The target was a bacterial DUF5615 family PIN-like protein; the sequence shown may be one domain of it.

Target sequence: MGEPIRFYFDHHVPAAVADGLRRRGIDVLTSTEAGRSRARDLDLVRLSRDEGRVIVTFDEDFLVLAGEVEDHAGIVYCPATKYGIGQLIHALFLVHGVLDVVDMRNHVEFL

Starting nanobody, the first reference, numbered sequentially like the target: QVQLQESGGGLVQAGGSLRLSCAASGSLSGFFLTGWYRQAPGKEREFVAGIYIGGSILYADSVKGRFTISRDNDTVYLQMNSLKPEDTAVYYCAAIDFPDEDEDEPYEYWGQGTQVTVSS

Predicted structure:
Amino acid sequence: MGEPIRFYFDHHVPAAVADGLRRRGIDVLTSTEAGRSRARDLDLVRLSRDEGRVIVTFDEDFLVLAGEVEDHAGIVYCPATKYGIGQLIHALFLVHGVLDVVDMRNHVEFL
Amino acid sequence: QVQLQESGGGLVQAGGSLRLSCAASGSLSGFFLTGWYRQAPGKEREFVAGIYIGGSILYADSVKGRFTISRDNDTVYLQMNSLKPEDTAVYYCAAIDFPDEDEDEPYEYWGQGTQVTVSS
Repeated sequence: MGEPIRFYFDHHVPAAVADGLRRRGIDVLTSTEAGRSRARDLDLVRLSRDEGRVIVTFDEDFLVLAGEVEDHAGIVYCPATKYGIGQLIHALFLVHGVLDVVDMRNHVEFL
Repeated sequence: QVQLQESGGGLVQAGGSLRLSCAASGSLSGFFLTGWYRQAPGKEREFVAGIYIGGSILYADSVKGRFTISRDNDTVYLQMNSLKPEDTAVYYCAAIDFPDEDEDEPYEYWGQGTQVTVSS
């Protein structure tokens, strides 16, 4: 199929989730690692689009932005506290195995 | 613990439809993922469609727009339309409990499978 998803984590997503995905061979960049902890949400959407990374976030503001921008690389949204660390890791691992970059373009995947 | 039993498989011509059912011995509402996988001869088992515990639905790209998953209390369905020879496989119902801890392995409950054969 197509090119595999690479993730970009909003700073509220626990680092343990990133670590779990990386142990499973998935490319994850966190906002802390990218030096973007203070960036505006719109800037993050645009930067992640330019880098070809799917945003993972607990923040509903990204859902609003997804409806306002003309183009984004994809967003996975999960309500905060809905799932434990392992559940998030396994759900994102499933998404990574099922959807590719093309599938995620301008798409919001709800967990 | 849950026991799963599939039905509805069979032989169908390309372009046809089948509806699979999976009867569960108990409630499916507590499982993180409930859905369908398939395995073609000589290939690895692959995800087809699933319902997350919160109700969100995920489809594999190869079936999106053609297959529809749905669920009642203790039964999960897969409506398969516009079938292609590439859909030929044993279809498995699954109920999967993802653990809270990263290092724990998922608990998976599987049916015995139902054969779907799509002739050209």

All structures and all effects on binding described here were computed by a structure prediction model; none was measured in a laboratory.

### Candidate 1: Y52V + F98Y

Tyr52, in CDR2, packed against target Leu111, and Phe98, in CDR3, lay against target Gln87 and His90. In the Y52V + F98Y variant, the interaction with the target was predicted to be weakened. Val52 only grazed target Tyr83 and Leu94, while Tyr98 kept His90 but not Gln87. The backbone hydrogen bond between Pro99 and Gln87 also disappeared. Valine was probably too small to replace the tyrosine's contact surface. The reference stayed unchanged.

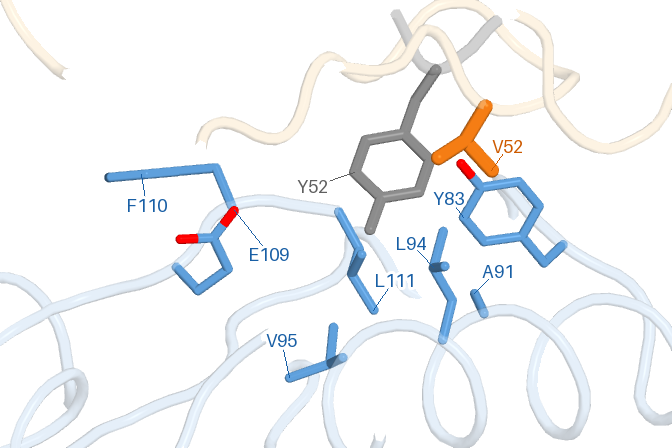
Close-up of Y52V, with the old side chain in gray, the new one in orange and target residues, including Tyr83, Leu94 and Leu111, in blue. Throughout, dashed lines are the polar contacts of just the one model drawn; the text follows the consensus of the predictions, so the two can differ.

### Candidate 2: Y52I + F98Y

The same two positions changed, with isoleucine now replacing the Tyr52 that met target Leu111, and tyrosine again replacing the Phe98 that met Gln87 and His90. Were Y52I + F98Y adopted, the target was predicted to be held about equally tightly. In a shifted pose, Ile52 packed on target Tyr83, and Tyr98 touched Gly86, Gln87 and His90, with a hydrogen bond to His90. Isoleucine's extra carbon over valine may explain the difference from the first candidate. With no gain predicted, the reference was kept.

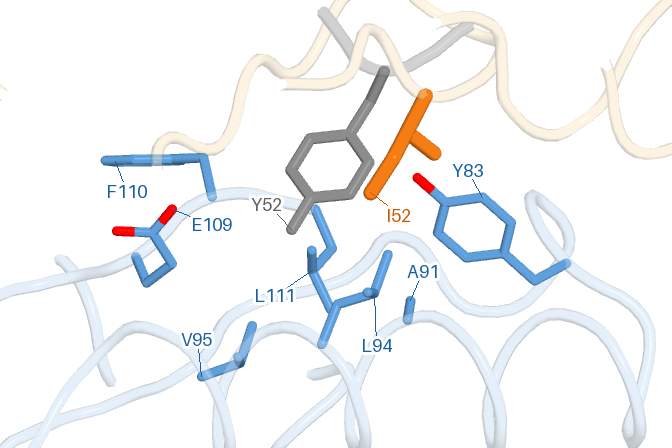
Close-up of Y52I, with target residues including Tyr83, Ala91 and Leu111.

### Candidate 3: E101K + P106H

Both changes fell in CDR3. Glu101 made only slight contact with target Gly86, and Pro106 packed on target His90. E101K + P106H vs. the reference: predicted stronger. Lys101 packed on target Gly84 and Gln87, and its backbone hydrogen-bonded with Gly86 and Gln87, replacing backbone bonds previously made by Pro99 and Asp100. His106 still covered His90. The gain plausibly came from a better-seated CDR3, but the two changes were not separated. Both were carried into the new reference.

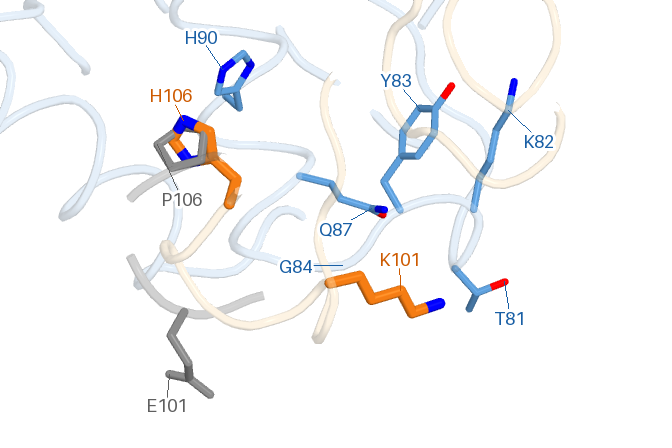
Close-up of E101K + P106H, the old binder laid onto the new pose, with target residues including Gly84, Gln87 and His90.

### Candidate 4: L33D + L58F

Leu33, in CDR1, packed on target Leu94; Leu58, in CDR2, packed on target Leu94, Val98 and Leu99. For the L33D + L58F variant, predicted affinity for the target relative to the reference fell sharply. Phe58 kept its contacts and added Val95 and Glu109, whereas Asp33 came only marginally near His90. A likely reason is the cost of placing a charged side chain in a greasy area, though the changes were tested together. The reference stood.

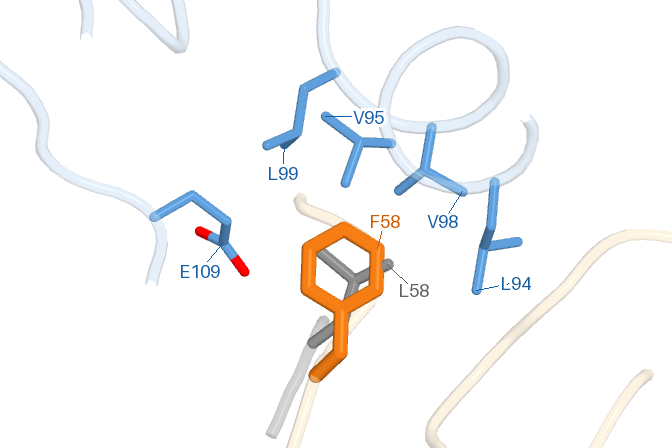
Close-up of L58F, with target residues Leu94, Val95, Val98, Leu99 and Glu109.

### Candidate 5: S56R

Ser56, in CDR2, sat near target Lys82, Phe110 and Leu111 without firm contact. Introduced into the binder, S56R gave a predicted affinity that was severely compromised. The nanobody adopted a different pose, in which the Arg56 side chain hydrogen-bonded to the backbone of target His96 and Gly97. A long, positively charged side chain probably suited the original site poorly, with Lys82 close by. The change was dropped.

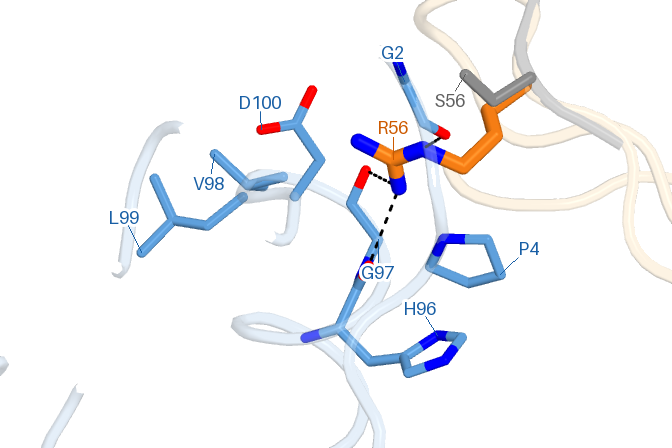
Close-up of S56R, the old binder laid onto the new pose, with target residues including His96, Gly97 and Leu99.

### Candidate 6: S56K

The same serine, with its light contacts to target Lys82, Phe110 and Leu111, was replaced by lysine. The S56K substitution was predicted to reduce affinity for the target greatly. The pose again differed: the Lys56 side chain hydrogen-bonded to the backbone of target His96 and Leu99 and packed on Gly97. As with arginine, repulsion from Lys82 may have disfavored the original placement. The reference did not change.

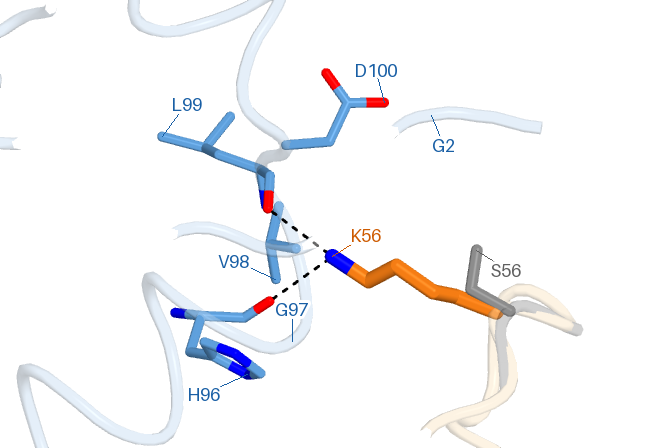
Close-up of S56K, the old binder laid onto the new pose, with target residues including His96, Gly97 and Leu99.

### Candidate 7: I96M + D102Y

In CDR3, Ile96 lightly touched target His90, and the Asp102 side chain hydrogen-bonded to the backbone of target Ile85. In the I96M + D102Y variant, the interaction with the target was predicted to be much weakened. Met96 packed on His90, but Tyr102 found no lasting contact, and Lys101 lost its backbone bond with Gln87. The missing hydrogen bond to Ile85 is a plausible contributor, although the changes were not tested apart. Neither was kept.

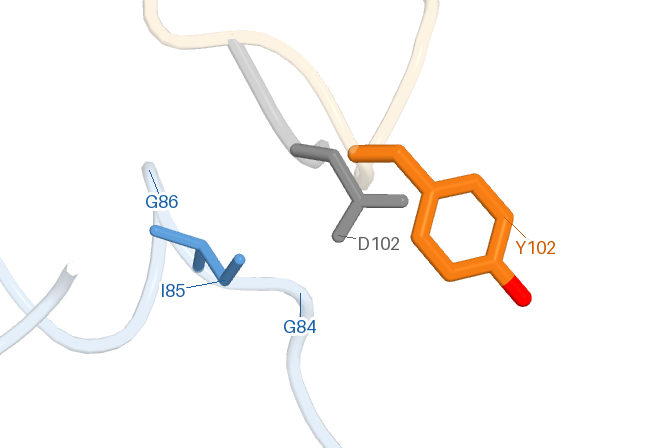
Close-up of D102Y, with target residues Gly84, Ile85 and Gly86.

### Candidate 8: D104E

Asp104, in CDR3, formed a salt bridge with target Arg24. Were D104E adopted, the target was predicted to be held more tightly. Glu104 formed salt bridges with both Arg23 and Arg24 and packed on target Ile89. Elsewhere, the Gly54 backbone gained a hydrogen bond to Tyr83, while Leu33 lost its packing on Leu94. Glutamate keeps the negative charge on a longer side chain, which probably helped it engage both arginines. Glu104 joined the reference.

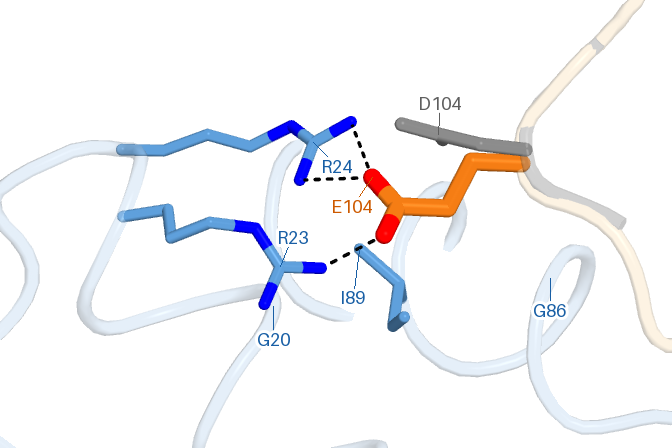
Close-up of D104E, with target residues including Arg23, Arg24 and Ile89.

### Candidate 9: Y59L + F98H

Tyr59, in CDR2, skimmed target Val98 and Leu99; Phe98, in CDR3, packed on target Gly86, Gln87 and His90. Y59L + F98H vs. the reference: predicted stronger. Leu59 made the same faint contacts as its predecessor. His98 packed on Gln87 and His90 and hydrogen-bonded to His90, and Asp102 gained a backbone hydrogen bond with Gly86. Histidine's mix of aromatic and polar character may suit this spot, but the pair was not split. Both changes entered the reference.

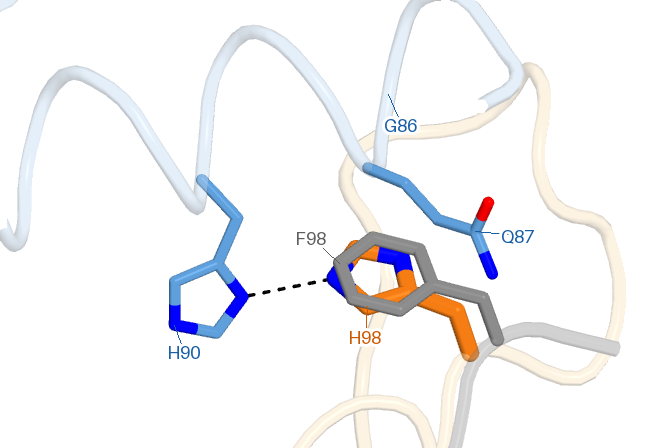
Close-up of F98H, with target residues Gly86, Gln87 and His90.

### Candidate 10: D102P

Asp102 now hydrogen-bonded through its side chain to the backbone of target Ile85 and through its own backbone with Gly86. For the D102P variant, predicted affinity for the target relative to the reference fell steeply. Pro102 packed on Ile85 but made neither hydrogen bond, and His98 lost its bond to His90. Proline has no polar side chain and stiffens the backbone, which likely disrupted this part of CDR3. The reference held.

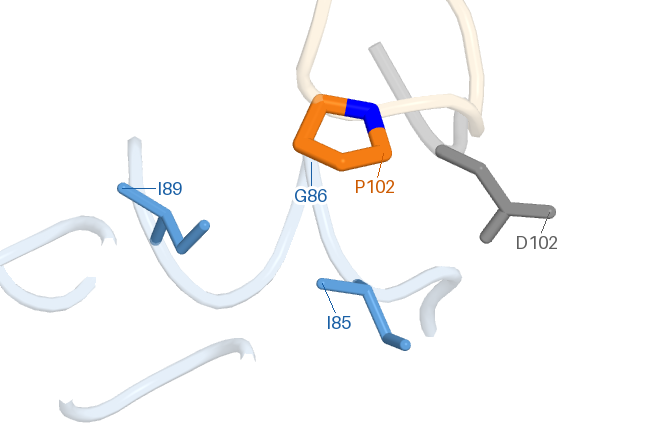
Close-up of D102P, the old binder laid onto the new pose, with target residues Ile85, Gly86 and Ile89.

### Candidate 11: L58Y

Leu58 packed on target Leu94, Val98 and Leu99. Introduced into the binder, L58Y gave a predicted affinity that was severely compromised. The model settled on no reliable placement, so no new contacts can be described. A bulkier side chain with a polar hydroxyl may fit this greasy surface less well than leucine. The reference remained as before.

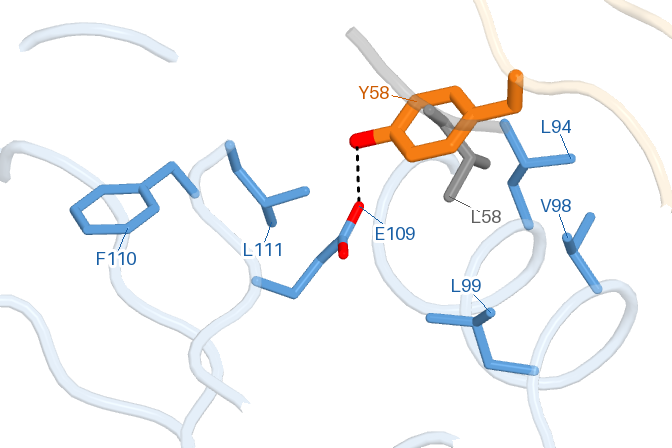
Close-up of L58Y, with target residues including Leu94, Val98 and Leu99.

### Candidate 12: G54D

Gly54, in CDR2, lay close to target Lys82 and Tyr83 with little real contact. The G54D substitution was predicted to reduce affinity for the target greatly. The placement of the variant was too uncertain to interpret. Contacts do not explain the result, since a negative charge near Lys82 might have been expected to help. The glycine was retained.

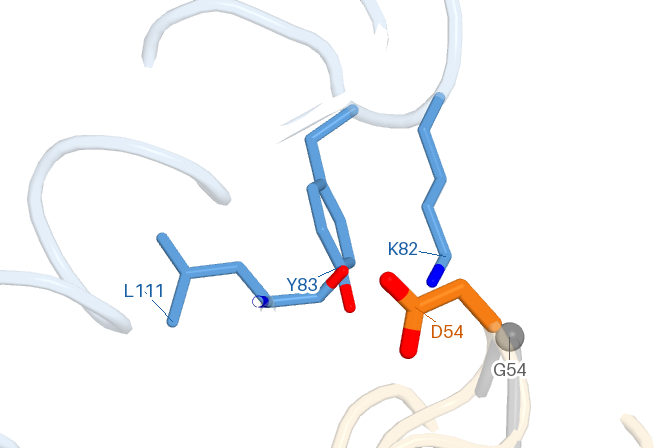
Close-up of G54D, the variant laid onto the earlier design's pose, with target residues Lys82, Tyr83 and Leu111.

### Candidate 13: F32V + S56N

Phe32, in CDR1, packed on target Tyr83, Gln87, His90 and Ala91. Ser56 now hydrogen-bonded to Lys82 and to the backbone of Leu111. In the F32V + S56N variant, the interaction with the target was predicted to be much weakened. Val32 lost Tyr83, and Asn56 packed on Phe110 without either hydrogen bond. Tyr52 gained a hydrogen bond to Glu109, yet Phe47 and Leu58 both lost Leu94. Reduced aromatic surface at position 32 may have contributed, but the shares are unknown. Both changes were discarded.

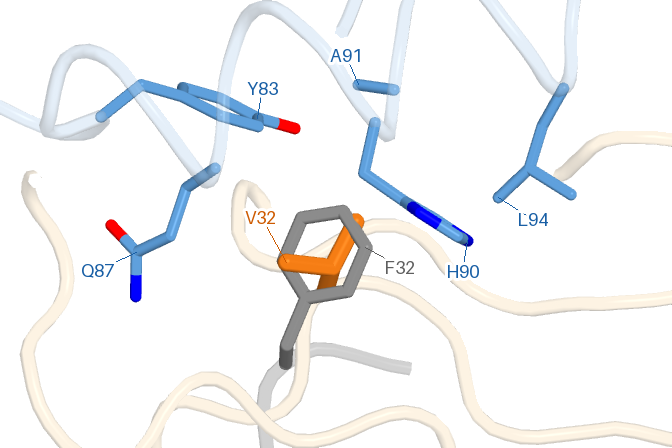
Close-up of F32V, with target residues including Tyr83, Gln87, His90 and Ala91.

### Candidate 14: I96T

Ile96 touched target His90 only lightly. Were I96T adopted, the target was predicted to be held far more weakly. No dependable pose emerged. So slight a contact cannot account for so large a loss; the greasy isoleucine may instead help to support CDR3 from within. The reference kept Ile96.

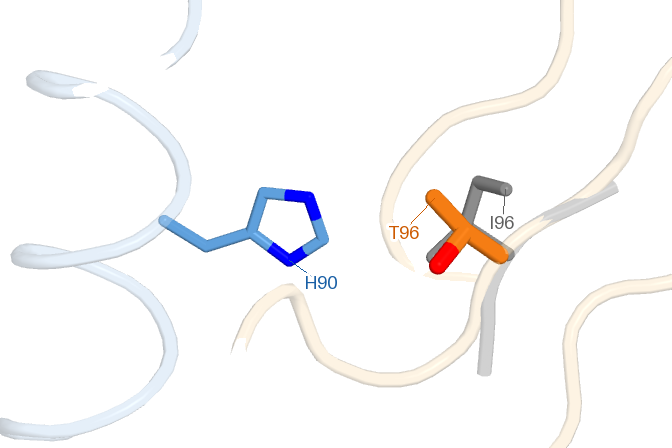
Close-up of I96T, the variant laid onto the earlier design's pose, with target residue His90.

### Candidate 15: F32M + I53G

Phe32 again faced target Tyr83, Gln87, His90 and Ala91, while Ile53, in CDR2, packed on Tyr83. F32M + I53G vs. the reference: predicted far weaker. Met32 lost His90, and Gly53 only brushed Lys82, Tyr83 and Leu111. Tyr52 gained contacts with Val95 and Glu109, but Ser56 lost its contacts with Leu111. Removing the side chain at position 53 probably left Tyr83 less well covered, though the two changes came together. Neither was adopted.

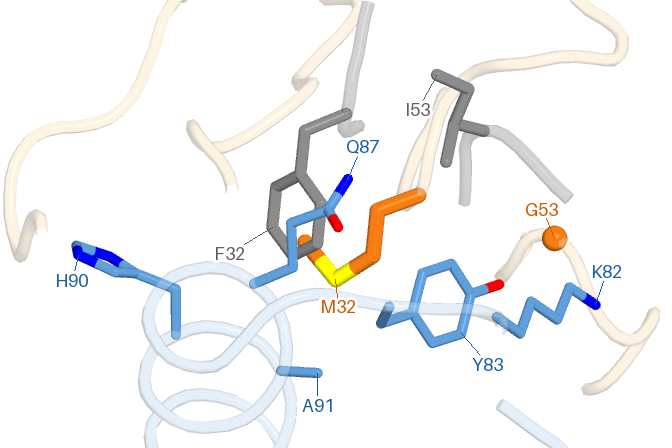
Close-up of F32M + I53G, with target residues including Tyr83, Gln87, His90 and Ala91.

### Candidate 16: H106D

His106 packed on target His90. For the H106D variant, predicted affinity for the target relative to the reference fell sharply. Asp106 hydrogen-bonded to His90, but His98 no longer packed there. One hydrogen bond apparently did not make up for the lost aromatic packing. His106 stayed.

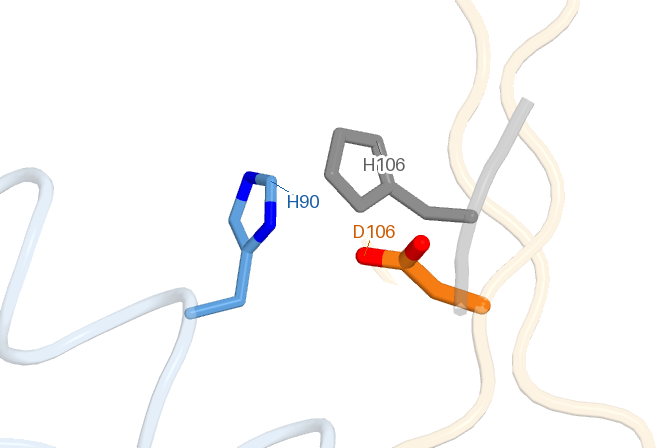
Close-up of H106D, with target residue His90.

### Candidate 17: S56F + L58M

Ser56 hydrogen-bonded to target Lys82 and to the backbone of Leu111; Leu58 packed on Leu94, Val98 and Leu99. Introduced into the binder, S56F + L58M gave a predicted affinity that was severely compromised. No trustworthy pose was obtained. Phenylalanine cannot form the serine's side-chain hydrogen bonds, which may be part of the reason. The reference was unchanged.

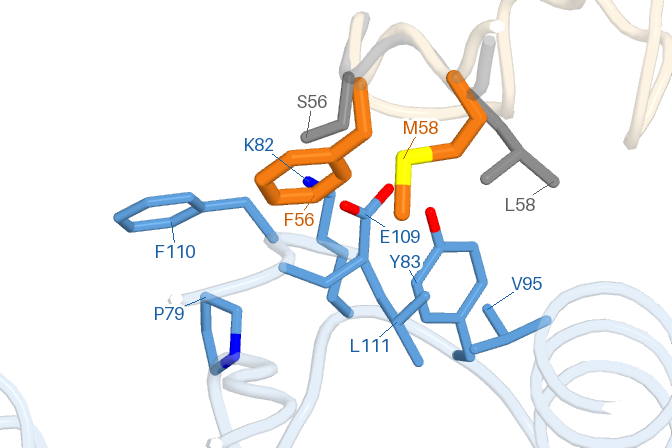
Close-up of S56F + L58M, the variant laid onto the earlier design's pose, with target residues including Lys82, Tyr83, Phe110 and Leu111.

### Overall best design

The best design was candidate 9, which carried Y59L, F98H, E101K, D104E and P106H. Its affinity was predicted to be far higher than that of the starting nanobody.

Final sequence: QVQLQESGGGLVQAGGSLRLSCAASGSLSGFFLTGWYRQAPGKEREFVAGIYIGGSILLADSVKGRFTISRDNDTVYLQMNSLKPEDTAVYYCAAIDHPDKDEEEHYEYWGQGTQVTVSS

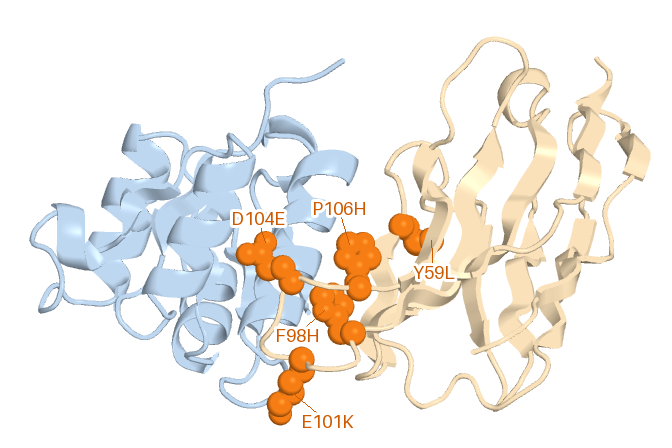
The whole final complex, with the target in pale blue, the binder in pale orange and the side chains that differ from the start as orange spheres.

### What this target wants from a binder

The predictions favored a greasy center flanked by specific polar contacts. Leucine at 58 suited target Leu94, Val98 and Leu99; tyrosine there was predicted to be far worse, and phenylalanine and methionine also failed, though in pairs. Leu33 and Phe32 appear worth keeping, with the same caution about paired changes. At position 52, tyrosine or isoleucine looked preferable to valine.

In CDR3, an acid at 104 should reach target Arg23 and Arg24, and glutamate was favored over aspartate. Asp102 is best kept for its hydrogen bonds near Ile85 and Gly86. Histidines at 98 and 106 suited target His90, and Lys101 suited Gly84 and Gln87, although each of these arrived with another change.

Ser56 should stay small and polar: lysine and arginine there were predicted to be strongly harmful. The predictions also advised against proline at 102, aspartate at 54 or 106, and threonine at 96, even where contacts gave no clear reason.